User: The target is hydroxyphenylacetyl-CoA thioesterase PaaI.

Target sequence: MGPAETAIGIEELHVGEGTARLAMTITETMLNVHGTGHGGYVFLLADSAFAIACNSPGSVTVAASAEIDFIAAVRLGDELVAEAVERVTFGRSGIYDITVTRGDEVVAEFRGRSRTIR

Starting binder: GDDDDPDNWTLEEFRRRWKEPGAVTIEVEFLDPDASPATGGYRLRVTPKVPYNGNDPLMQKIMLEALRRALS

Predicted starting complex, target first:
Amino acid sequence: MGPAETAIGIEELHVGEGTARLAMTITETMLNVHGTGHGGYVFLLADSAFAIACNSPGSVTVAASAEIDFIAAVRLGDELVAEAVERVTFGRSGIYDITVTRGDEVVAEFRGRSRTIR
Amino acid sequence: GDDDDPDNWTLEEFRRRWKEPGAVTIEVEFLDPDASPATGGYRLRVTPKVPYNGNDPLMQKIMLEALRRALS
């Protein structure tokens, strides 16, 4: 995890083969003009889980693209969990799904497309 | 070649290209007629010009700034 993630309080809960589970609490500095959690921070959380999961085999792996659906707004004090799972790898490519939850509720779904570098 | 293969790039080459304007394209799509930042129901498609290393602090900073602008 990089300095930006550490500074905003992203915590590693679990790292496995092609998997990762991270947590983050929405703080006052993360709010948008509407008073809800800014989607950029939800993206960063999901992307951090994606990066850990796709790099877990050890080969240097980066994101070719990503897509995130913001399903529900998040609010100050929400405790978010991102769980990444590898769906498939093929050649130097991989597809990973990341679900971001608040308790039992899904607040975002993220799909990362990875590329392993030779 | 001018279409350099990212597989052969050093970290410095990745970072240099990420400093260039237009390093990432962020497209916003509303999935729901009532979608808003206050309610959800929207999608971002994030397409880096050069593959994004989520472990690189410079690229993370640039990505976050782009996301803030796109979702402001």

Expert: All structures and shifts in binding here are computed by a model that assesses predicted interfaces, not measured.

User: How does the binder fare with M63R/L64Y?

Expert: It underperforms the starting design, our reference, by a wide margin in silico. Binder M63 rests against target F43, and L64 against target G40 and Y41. The candidate cannot be placed reliably; added charge and bulk may disrupt this packing, but neither change is tested alone.

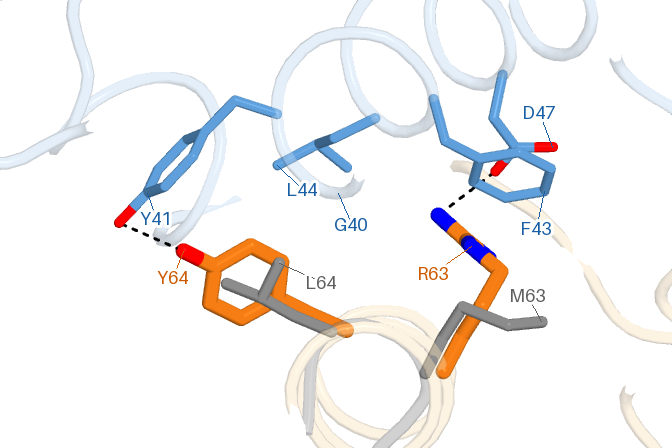
M63R/L64Y near target G40, Y41 and F43, with old side chains gray, new ones orange and target residues blue. Dashes in these pictures mark polar contacts in a single prediction; the text counts only contacts that most of the models share.

User: What about Y52R/Q60V?

Expert: This candidate also underperforms heavily. In the reference, Y52 touches target D47 and A63, and Q60 hydrogen-bonds to target E5. With no dependable bound structure after the changes, the cause stays uncertain.

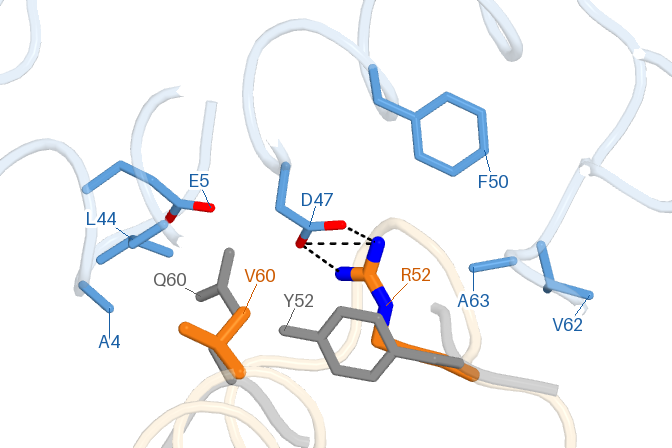
Y52R/Q60V with target E5, D47 and A63.

User: And G54Q?

Expert: It outperforms in silico and becomes the reference. The loop glycine scarcely reaches the target, whereas glutamine hydrogen-bonds to target D47 and lies against D47 and A51. Filling that space probably helps. Elsewhere, binder L11 gains contact with target V60 and I117, while binder R68 leaves target H38.

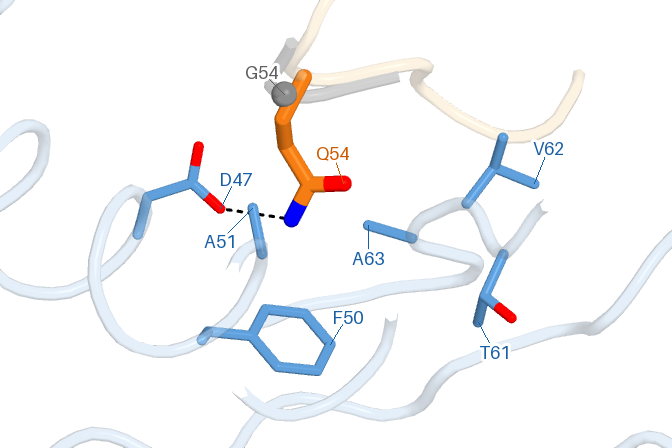
G54Q beside target D47, F50 and A51.

User: What does Q54Y do?

Expert: The candidate strongly underperforms. Tyrosine still touches target A51 but loses the hydrogen bond and packing with D47. Binder L11 and P48 also lose contacts, suggesting that the large ring disturbs the wider fit.

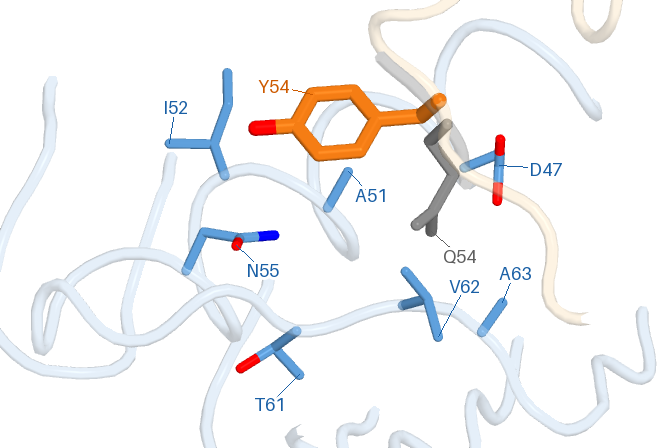
Q54Y among target D47, A51 and I52.

User: How about Y52L?

Expert: It underperforms by a large margin. Leucine keeps this loop's backbone hydrogen bond to target A63 but no longer packs against it. Binder Q54 and P57 gain contacts while L11 and P48 lose theirs, so the tyrosine ring may help seat the loop.

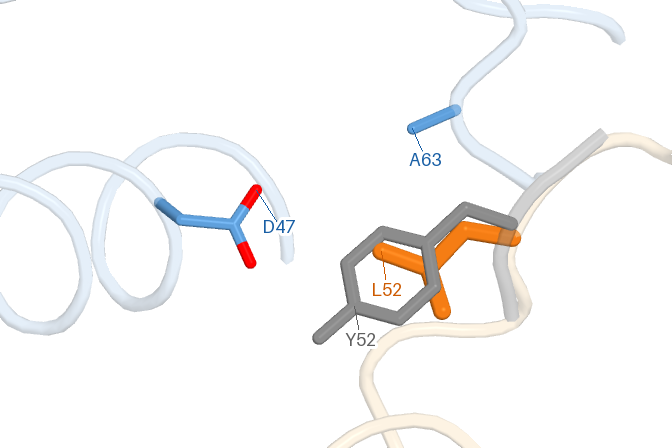
Y52L next to target D47 and A63.

User: What happens with P51S/Q54K?

Expert: In silico, the pair greatly underperforms. It replaces a proline lying against target V62 and the glutamine bonded to target D47. Lysine might seem suited to an aspartate, but no trustworthy complex emerges, and the two effects cannot be separated.

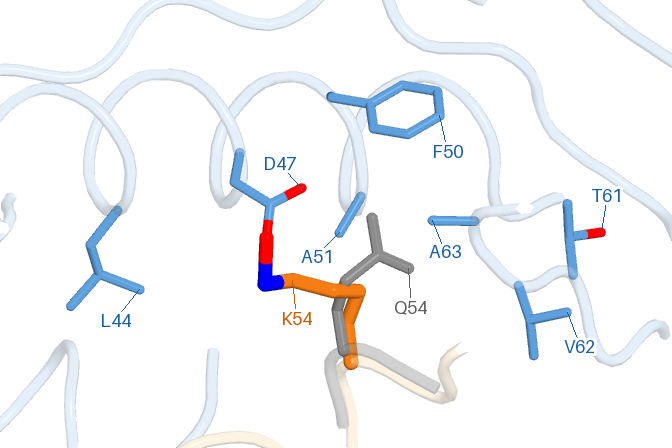
Q54K near target D47, A51 and V62.

User: And G40P/G41P?

Expert: This candidate outperforms, so both prolines join Q54 in the reference. Binder G40 only grazes the target, while P40 nestles against target F70, I71, A72 and A73. Binder P41, lacking an amide hydrogen, loses glycine's backbone bond to F70. Added packing and a stiffer loop may outweigh that loss, though the credit belongs to the pair.

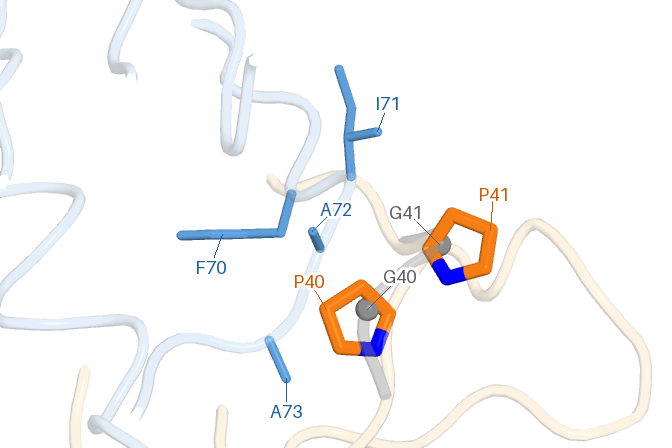
G40P/G41P alongside target F70, I71, A72 and A73.

User: Does N8D matter?

Expert: It roughly ties with the reference and is not kept. Neither side chain in the binder's first helix holds a steady target contact in this comparison. Neighbouring D7 gains a backbone hydrogen bond to target R118, without evident benefit.

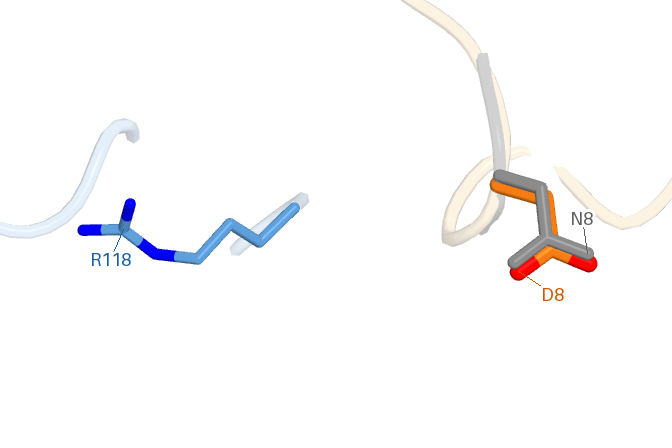
N8D with target R118.

User: What about P21D?

Expert: Performance is essentially level, so P21 stays. Neither residue at this loop position engages the target consistently. Binder A38 loses its bond to target T36, and binder P57 its contact with target P3, at no apparent cost.

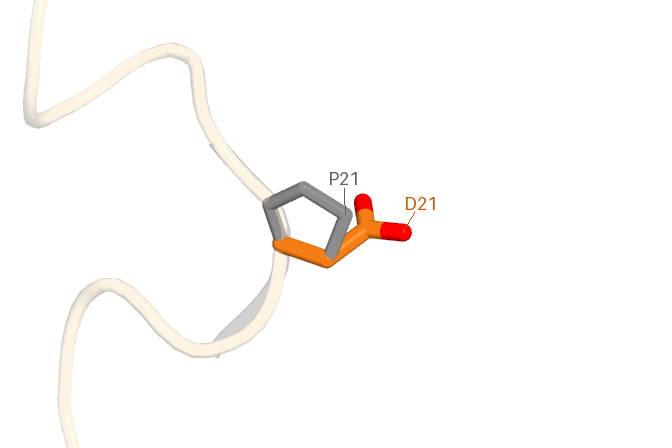
P21D, with no target residue near enough to draw.

User: How does R17L compare?

Expert: It outperforms in silico and is carried forward. Neither arginine nor leucine here in the first helix makes a lasting target contact, and binder D7 loses a salt bridge to target R92. The contacts do not explain the gain.

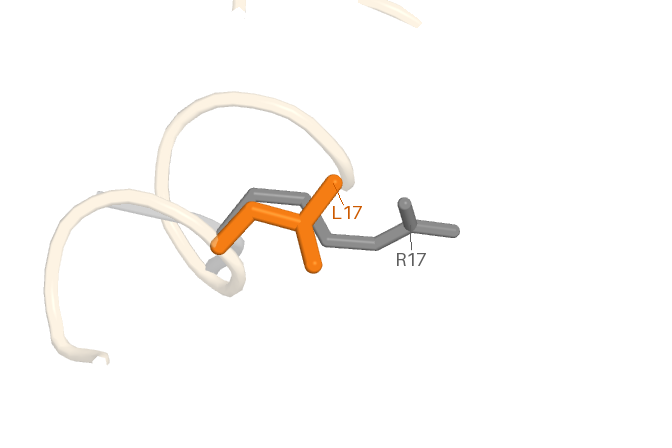
R17L, with no target residue within drawing range.

User: And Y42R?

Expert: The candidate underperforms severely. Arginine preserves the strand's backbone bond to target F70 but loses tyrosine's packing against that ring. Binder P40 also loses most of its packing, and new contacts from binder L31 and L71 do not compensate. A flexible, charged side chain seems a poor substitute for an aromatic one here.

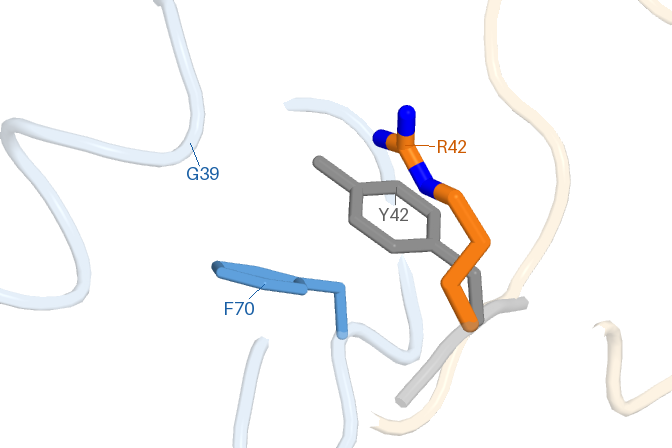
Y42R beside target G39 and F70.

User: What comes of V46A?

Expert: It about matches the reference, which keeps V46. Alanine retains the backbone bond to target A66 and contact with target F43, but stops packing against A66. Binder L44 now reaches F43, perhaps offsetting the smaller side chain.

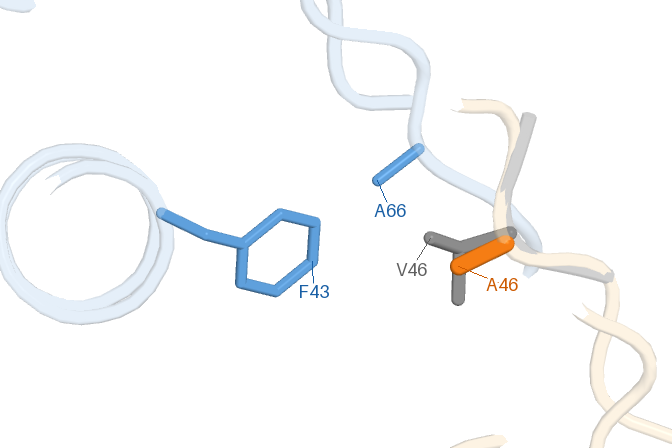
V46A near target F43 and A66.

User: What about M63Q?

Expert: It underperforms in silico. Methionine in the binder's second helix presses against target F43, whereas glutamine only brushes F43 and D47. Binder Q54 also loses its packing with D47. The aromatic surface probably prefers a nonpolar partner.

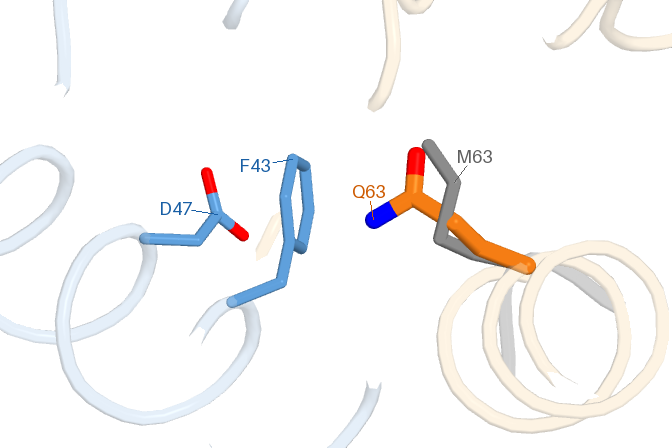
M63Q with target F43 and D47.

User: How does P41F do?

Expert: This change underperforms too. Proline hardly touches target F70; phenylalanine reaches target I71, but binder P40 loses contact with F70. Proline's value may lie in shaping the loop for its neighbour.

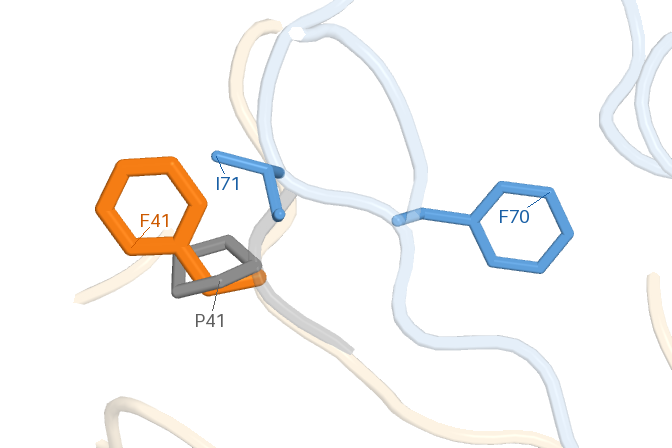
P41F next to target F70 and I71.

User: And R45V/Y52D?

Expert: Together they underperform by a long way. Valine removes the binder strand's salt bridge and packing with target E67. Aspartate keeps the backbone bond to target A63 but loses the ring's packing and brings negative charge close to target D47. Either change could be costly.

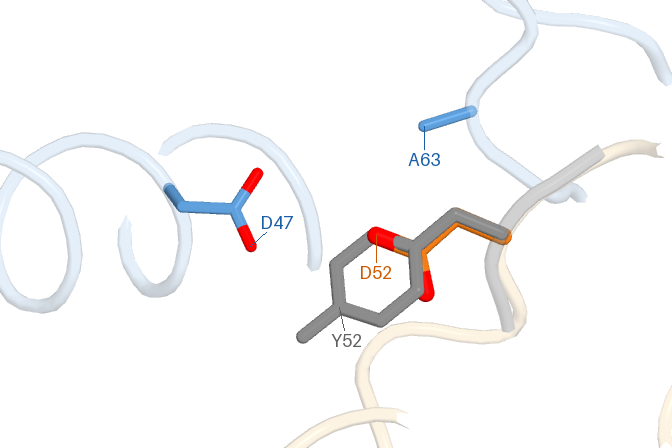
Y52D near target D47 and A63.

User: What does Q54P give?

Expert: It performs on a par with the reference, so Q54 remains. Proline loses the hydrogen bond to target D47 but fits against D47, A51 and A63, while binder Y52 now bonds to and packs against D47. This suggests that engaging D47 matters more than which residue supplies the bond.

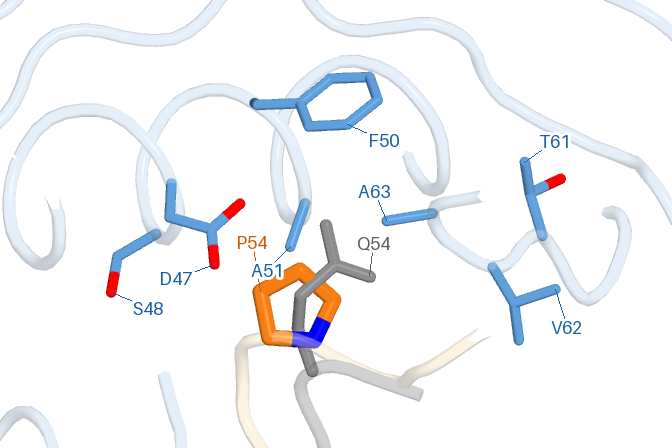
Q54P among target D47, A51 and A63.

User: How about P57Y?

Expert: There is no clear difference in silico, and P57 is retained. Both residues touch target P3 from the binder's second helix, so the larger ring finds no new partner.

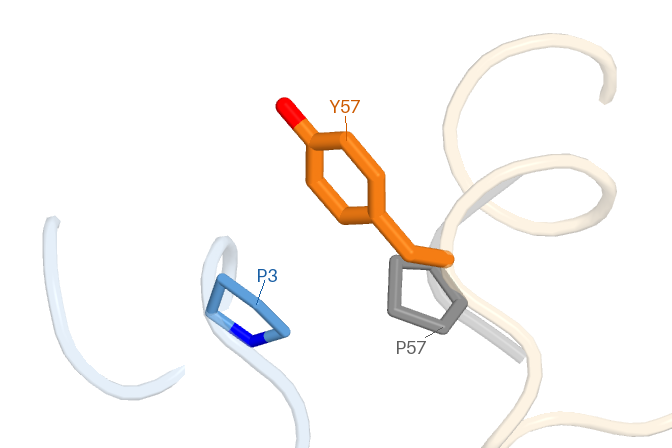
P57Y beside target P3.

User: And Y42F?

Expert: The candidate comes out about even, leaving Y42 in place. Phenylalanine preserves both the backbone bond and the packing with target F70. Considered with Y42R, this points to the ring as the useful part and the hydroxyl as dispensable.

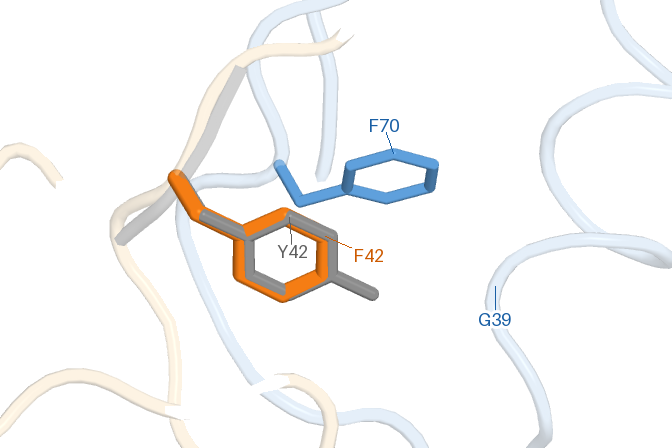
Y42F with target G39 and F70.

User: Which design is best overall?

Expert: The one carrying R17L/G40P/G41P/G54Q, which far outperforms the start in silico and has a confidently predicted interface.

Final sequence: GDDDDPDNWTLEEFRRLWKEPGAVTIEVEFLDPDASPATPPYRLRVTPKVPYNQNDPLMQKIMLEALRRALS

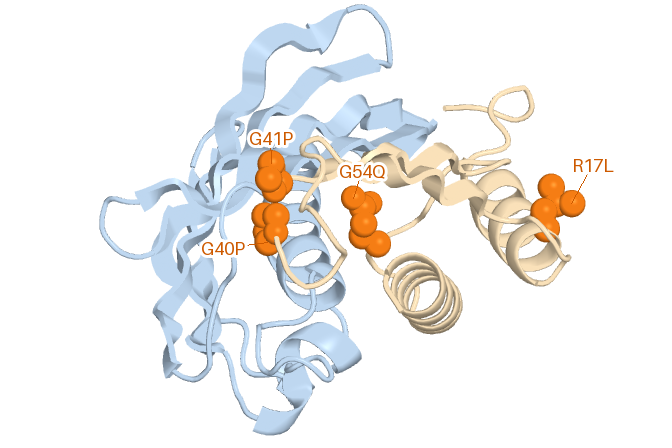
The final complex, with the target pale blue, the binder pale orange and the R17L/G40P/G41P/G54Q side chains as orange spheres.

User: What does this target want from a binder?

Expert: The predictions favor a strand whose positions 42, 44 and 46 pair with the backbone of target F70, I68 and A66. An aromatic ring suits binder position 42, while 46 tolerates valine or alanine. Binder R43 and R45 complement the target's acidic E67 and D69, though their separate contributions are untested.

In the binder's flanking loops, the model favors prolines together at 40 and 41, tyrosine at 52, and glutamine or proline at 54 against target D47 and A51. In the helices, it prefers nonpolar M63 against target F43 and, for unclear reasons, L17.

The predictions argue against arginine at binder position 42, leucine at 52, large aromatic rings at 41 or 54, and glutamine at 63. Negative charge beside target D47 also looks unfavorable, although that evidence comes from a paired change.